Designing a minibinder against the exodeoxyribonuclease VII small subunit

The target was the small subunit of exodeoxyribonuclease VII from Bacteroidales: MTQRISYAEAIKRLEAIVNQIENSELEIDDLTKRIKEANELIQICTDKLTQVDQEVEKILIERKSIEE

The starting design was a 93-residue minibinder: GKKELKVSIKEKLAEIRKLLKENKKNPKPSKKEIVVLLLKLAIAGSIIYENYRKGEDPEEIREEIEDLQELREEVEELKEELEEQEEEEEEEN

All structures and binding effects here are model predictions, and experiments might show something different.

The binder lay against the target's helices using its own second and third helices. On helix 2, Leu39 packed among target Leu14, Val18, Ala38 and Ile42, Lys40 formed a salt bridge with target Glu22, and Tyr49 rested against target Tyr7, Lys48 and Val52. Helix 3 ran along the target from Leu49 to Leu60, with binder Arg62 pairing with target Asp53 and Glu57. Each mutant was made from, and compared with, the best design so far, called the working design.

Mutant 1. Introducing p.Tyr49Gln, p.Glu59Pro and p.Ile61Asn into the binder sharply decreased its predicted affinity. No reliable pose emerged, so the new contacts are unknown. Polar amides replaced side chains that had packed against target Tyr7, Lys48, Val52 and Val56, and proline may have disturbed helix 3.

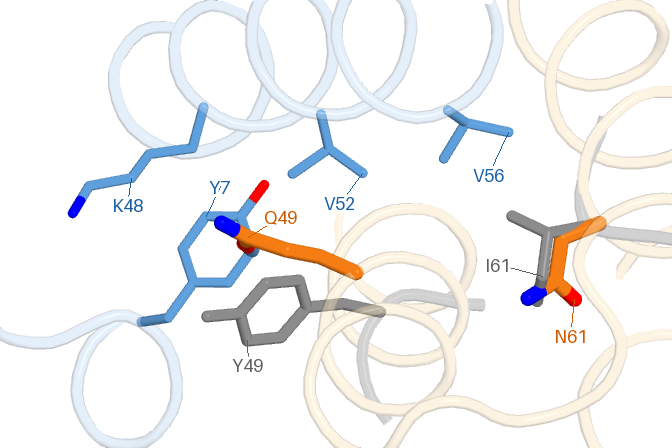
p.Tyr49Gln and p.Ile61Asn near target Tyr7, Lys48, Val52 and Val56, with old side chains gray, new ones orange and target residues blue. Only one of the repeated predictions is pictured each time, with dashes for its possible hydrogen bonds; a bond that most other predictions lack is treated as absent in the text.

Mutant 2. p.Tyr52Met, p.Pro58Trp and p.Arg72His: a much worse predicted binder. This mutant could not be placed with confidence. Methionine lacks the hydroxyl with which Tyr52 had bonded to target Glu55, and tryptophan may have been too bulky for proline's place against target Ile59 and Leu60.

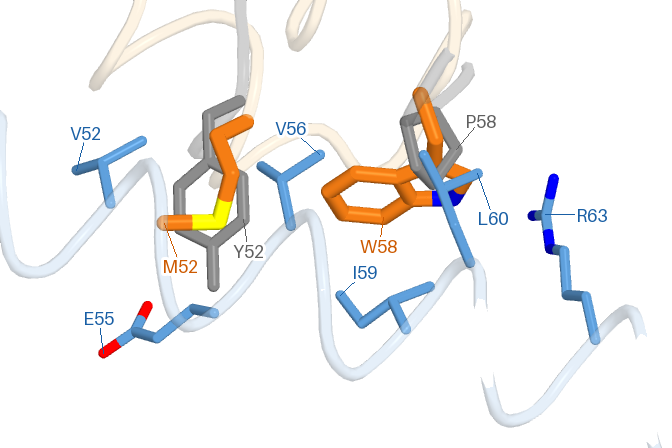
p.Pro58Trp and p.Tyr52Met near target Glu55, Val56, Ile59 and Leu60.

Mutant 3. Due to p.Val35Ile, p.Lys40His and p.Ile65Arg, the modelled interaction was undermined. Ile35 reached target Ala38 and Arg65 gained a salt bridge with target Asp53, but His40 offered target Glu22 only a hydrogen bond. Losing that charge pair, along with packing by binder Ile43 and Ile48, may have outweighed the gains.

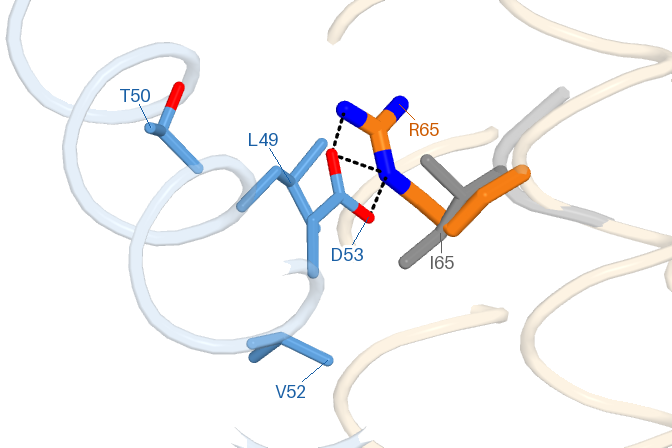
p.Ile65Arg near target Leu49, Val52 and Asp53.

Mutant 4. Predicted engagement of the target by the p.Gly45Thr, p.Ser46Met, p.Ile61Val variant waned. Thr45 and Met46 both packed against target Cys45, and Val61 still met target Val56. However, Ser46's backbone hydrogen bond to target Tyr7 disappeared, as did binder Leu39's contact with target Leu14. The larger side chains perhaps nudged helix 2 out of place.

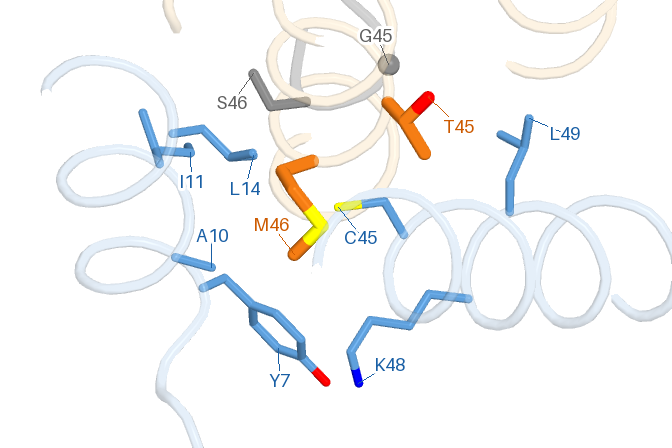
p.Ser46Met and p.Gly45Thr near target Tyr7, Ile11, Cys45 and Leu49.

Mutant 5. The p.Tyr49Trp, p.Pro58Ala, p.Arg62Lys variant's computed binding paralleled that of the working design, which was retained. Trp49 and Ala58 kept their predecessors' packing partners, and Lys62 preserved both salt bridges, to target Asp53 and Glu57. Conserving the aromatic ring and the charge apparently sufficed.

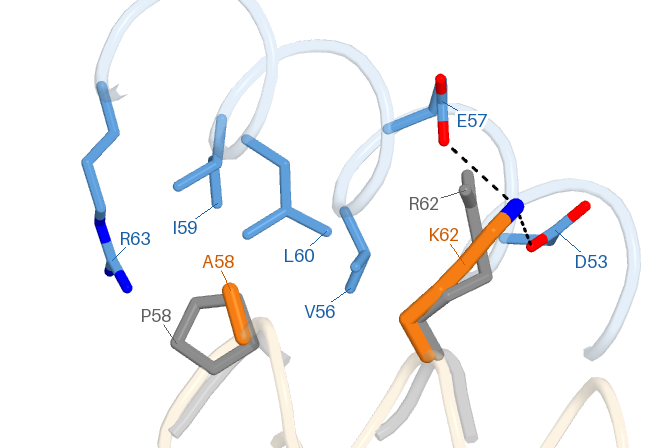
p.Arg62Lys and p.Pro58Ala near target Asp53, Glu57, Ile59 and Leu60.

Mutant 6. Introducing p.Tyr49Arg, p.Arg62Ser and p.Ile65Phe decreased the predicted affinity. The binder shifted on the target. Arg49 traded tyrosine's partners for target Leu49, while neither Ser62 nor Phe65 made a lasting contact. Removing an aromatic anchor and two salt bridges together probably loosened the original fit.

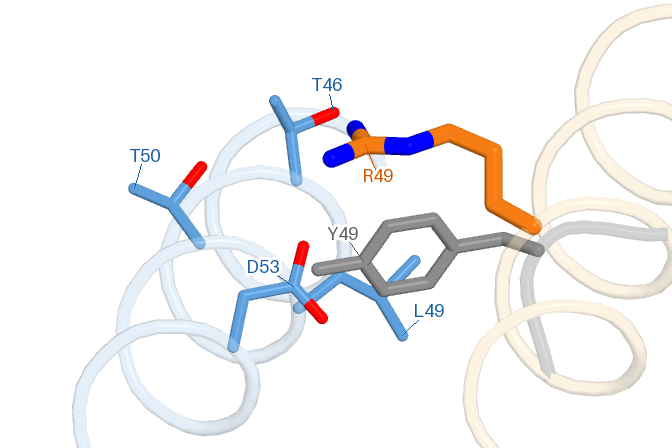
p.Tyr49Arg near target Thr46, Leu49 and Asp53, with the old binder laid onto the new pose.

Mutant 7. p.Leu39Tyr, p.Gly45Pro and p.Leu68Ile: a far worse binder in the prediction. No dependable binding arrangement was found. Tyrosine may have overfilled the hydrophobic patch that had held Leu39, and a proline within helix 2, unable to donate a backbone hydrogen bond, could have bent it.

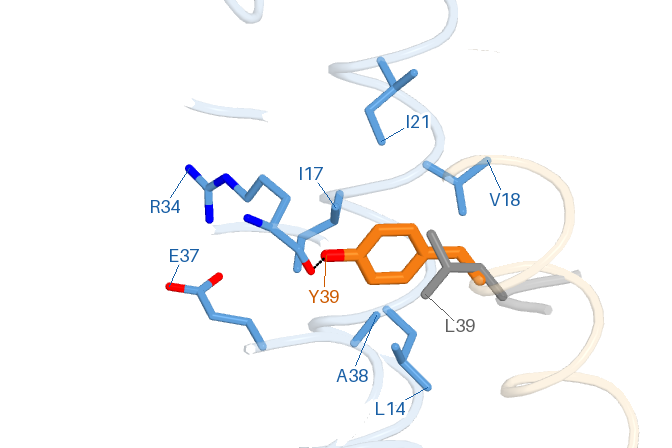
p.Leu39Tyr near target Leu14, Val18 and Ala38.

Mutant 8. Due to p.Lys40Glu, p.Arg62Phe, p.Ile65Val and p.Arg72Lys, the predicted interaction was severely undermined. Glu40 put a negative charge beside target Glu22, likely turning attraction into repulsion. Phe62 packed broadly but could not form salt bridges with target Asp53 and Glu57. Val65 and Lys72 behaved much like the residues they replaced.

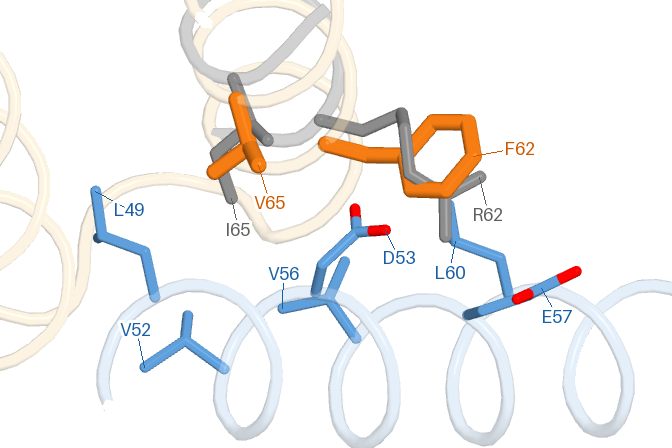
p.Arg62Phe and p.Ile65Val near target Asp53, Val56, Glu57 and Leu60.

Mutant 9. Modelled engagement of the target by the p.Leu39Ile, p.Ala42Glu, p.Gln69Phe variant intensified. Ile39 kept leucine's partners. Where Ala42 had only grazed the surface, Glu42 packed against target Leu14, Ile42, Cys45 and Thr46, and hydrogen-bonded to both the side chain and backbone of Thr46. Phe69 reached target Leu49, whereas glutamine had made no regular contact. Filling these two underused positions plausibly explained the gain, and all three mutations entered the working design.

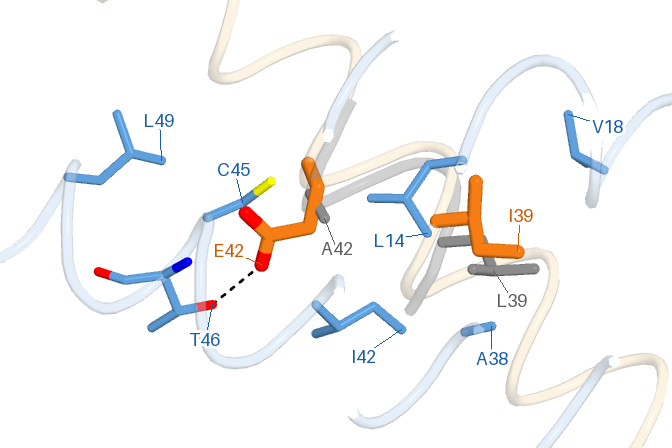
p.Leu39Ile and p.Ala42Glu near target Leu14, Val18, Ile42, Cys45 and Thr46.

Mutant 10. The p.Glu42Gly, p.Phe69Gly, p.Arg72Gly variant's predicted binding fell far below that of the working design. Glu42's hydrogen bonds vanished, along with Phe69's packing on target Leu49 and Arg72's on target Thr46. Glycine also favors helices poorly, which may have added to the cost.

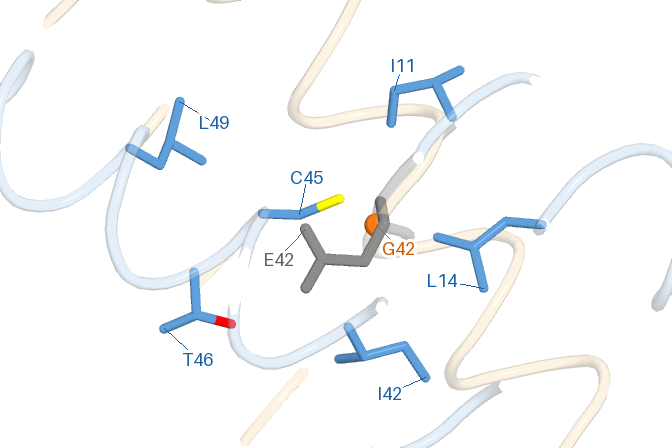
p.Glu42Gly near target Leu14, Ile42, Cys45 and Thr46.

Mutant 11. Introducing p.Glu59Leu, p.Arg62Ile and p.Lys79Arg left the expected affinity essentially unchanged. Leu59 still lay against target Leu60. Ile62 kept arginine's contact there and added target Asp53, Val56 and Glu57, while Arg79 hydrogen-bonded to target Asn39. Positive charge at binder position 62 thus seemed dispensable in this setting. The mutations were not kept.

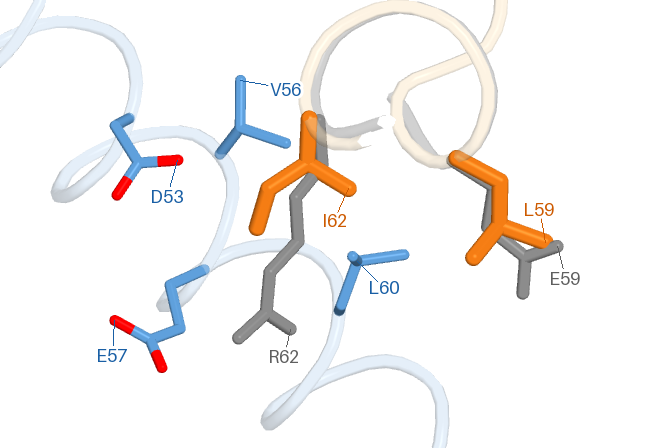
p.Arg62Ile and p.Glu59Leu near target Asp53, Val56, Glu57 and Leu60.

Mutant 12. p.Glu42Ile, p.Ser46Phe and p.Tyr49Leu: a worse predicted binder. Phe46 and Leu49 each touched more of the target than their predecessors, yet binder Ile42 lost the hydrogen bonds to target Thr46, and position 46 lost its backbone bond to target Tyr7. Extra hydrophobic contact apparently could not replace them.

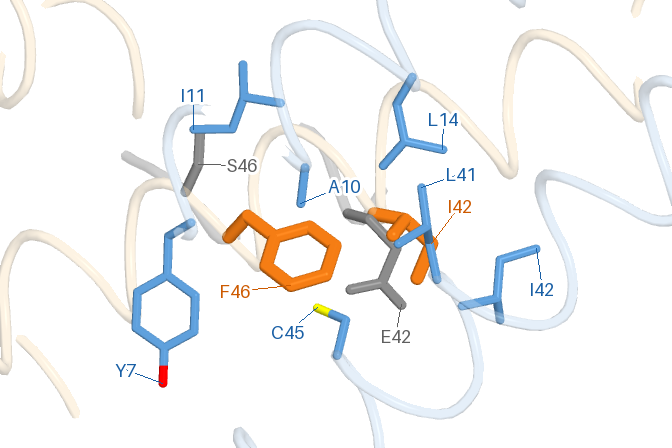
p.Glu42Ile and p.Ser46Phe near target Tyr7, Ile11, Leu14, Ile42 and Cys45.

Mutant 13. Due to p.Leu38Asn, p.Glu42Ile and p.Glu66Tyr, the computed interaction was weakened. Tyr66 removed a negative charge near target Asp53, but Asn38 gave up leucine's packing on target Ile42. Isoleucine at binder position 42 gained a backbone bond to target Tyr7 but again lost target Thr46, a likely contributor to both declines.

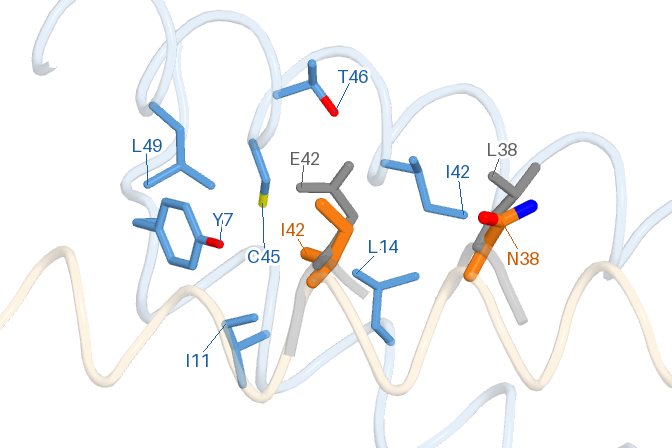
p.Glu42Ile and p.Leu38Asn near target Tyr7, Leu14, Ile42 and Thr46.

Mutant 14. Predicted engagement of the target by the p.Lys40Asn, p.Glu42Asp, p.Ile43Thr, p.Arg72Lys variant waned steeply. Asp42 kept the charge but, one carbon shorter, no longer reached target Thr46 or Leu14. Asn40 lost the salt bridge to target Glu22, and Thr43 only brushed target Glu15. A hydrogen bond from Lys72 to target Thr46 did not compensate.

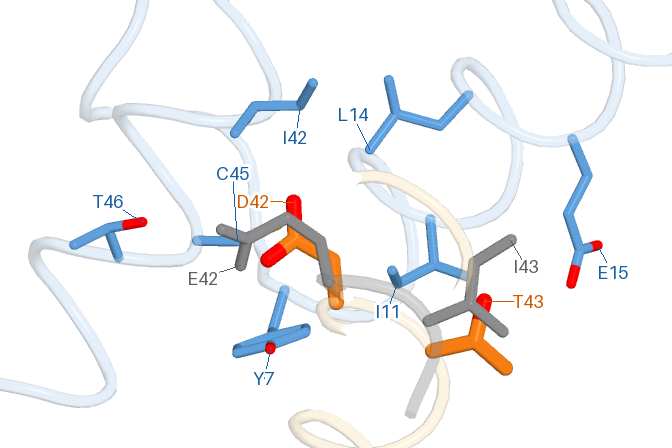
p.Glu42Asp and p.Ile43Thr near target Leu14, Glu15, Cys45 and Thr46.

Mutant 15. The p.Asn51Leu, p.Ile65Phe, p.Glu70Gly, p.Leu78Phe variant's modelled binding outperformed that of the working design. Phe65 added target Leu49 to isoleucine's contacts with target Val52 and Asp53, and binder Arg62 regained a hydrogen bond to the Asp53 backbone. The other three positions had no consistent target contact before or after, so Phe65 was the likeliest cause, though it was not tested alone. In mutant 6's shifted pose, the same ring had found no partner. All four mutations were carried forward.

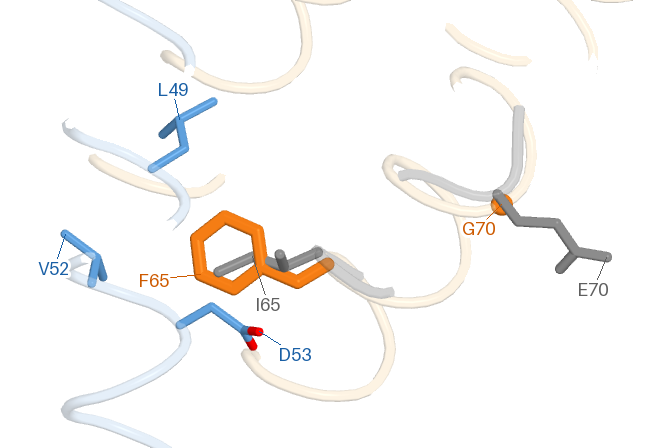
p.Ile65Phe and p.Glu70Gly, shown with target Leu49, Val52 and Asp53.

Mutant 16. Introducing p.Lys32Tyr, p.Ile39Arg, p.Glu42Tyr and p.Tyr52Lys greatly decreased the predicted affinity. Arg39 brought charge to a hydrophobic patch and lost target Ala38 and Ile42. Tyr42 bonded to the side chain of target Thr46 but not its backbone, and Lys52 lost the hydrogen bond to target Glu55. Tyr32 bonded to target Glu22, while binder Lys40's salt bridge there disappeared.

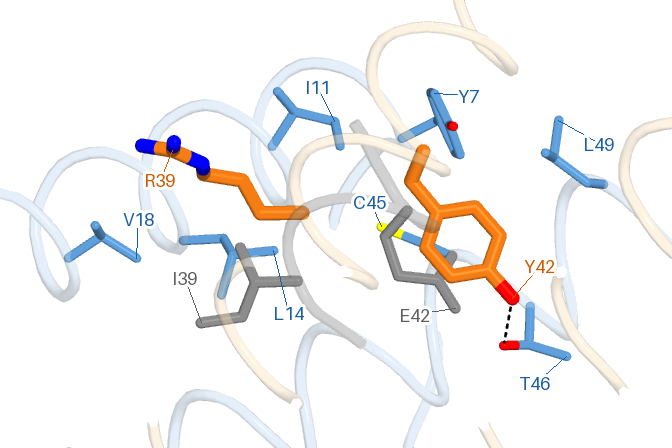
p.Glu42Tyr and p.Ile39Arg near target Tyr7, Leu14, Val18 and Thr46.

Mutant 17. p.Lys32Ala, p.Glu42Met, p.Phe65Ile and p.Glu88Ala: a worse binder, as modelled. Ala32 lost target Ile21, Ile65 lost target Leu49, and position 88 stayed clear of the target. Met42, though similar in length to glutamate, lost target Leu14 and both bonds to target Thr46, suggesting that length alone was insufficient.

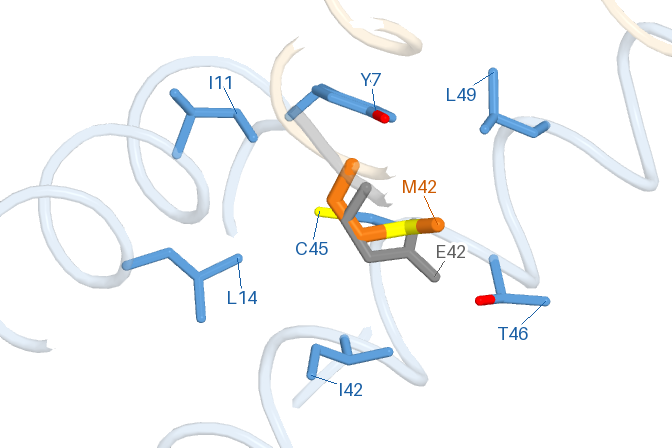
p.Glu42Met near target Tyr7, Leu14, Cys45 and Thr46.

The best design was mutant 15, which included the mutations of mutant 9 and was predicted to bind far better than the starting design, with a confidently modelled interface: GKKELKVSIKEKLAEIRKLLKENKKNPKPSKKEIVVLLIKLEIAGSIIYELYRKGEDPEEIREEFEDLFGLREEVEEFKEELEEQEEEEEEEN

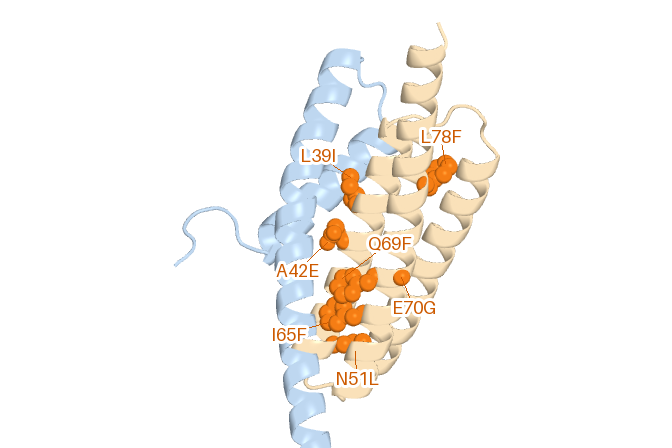
The whole final complex, with the target pale blue, the binder pale orange and side chains that differ from the start as orange spheres.

Because mutations always came in groups, preferences at single positions are inferences. On binder helix 2, the predictions favor leucine or isoleucine at 39 for the patch around target Leu14 and Val18, lysine at 40 opposite target Glu22, and glutamate at 42, which both packs and bonds doubly to target Thr46. They also favor a small serine at 46 and an aromatic ring at 49 beside target Tyr7, with tyrosine at 52 bonding to target Glu55. On helix 3, they favor phenylalanines at 65 and 69 over target Leu49 and Asp53, while position 62 tolerated arginine, lysine or isoleucine. The predictions argue against introducing prolines into these helices, placing negative charge opposite target Glu22, putting bulky polar or charged side chains at binder position 39, and trading the hydrogen bonds to target Thr46 for hydrophobic bulk.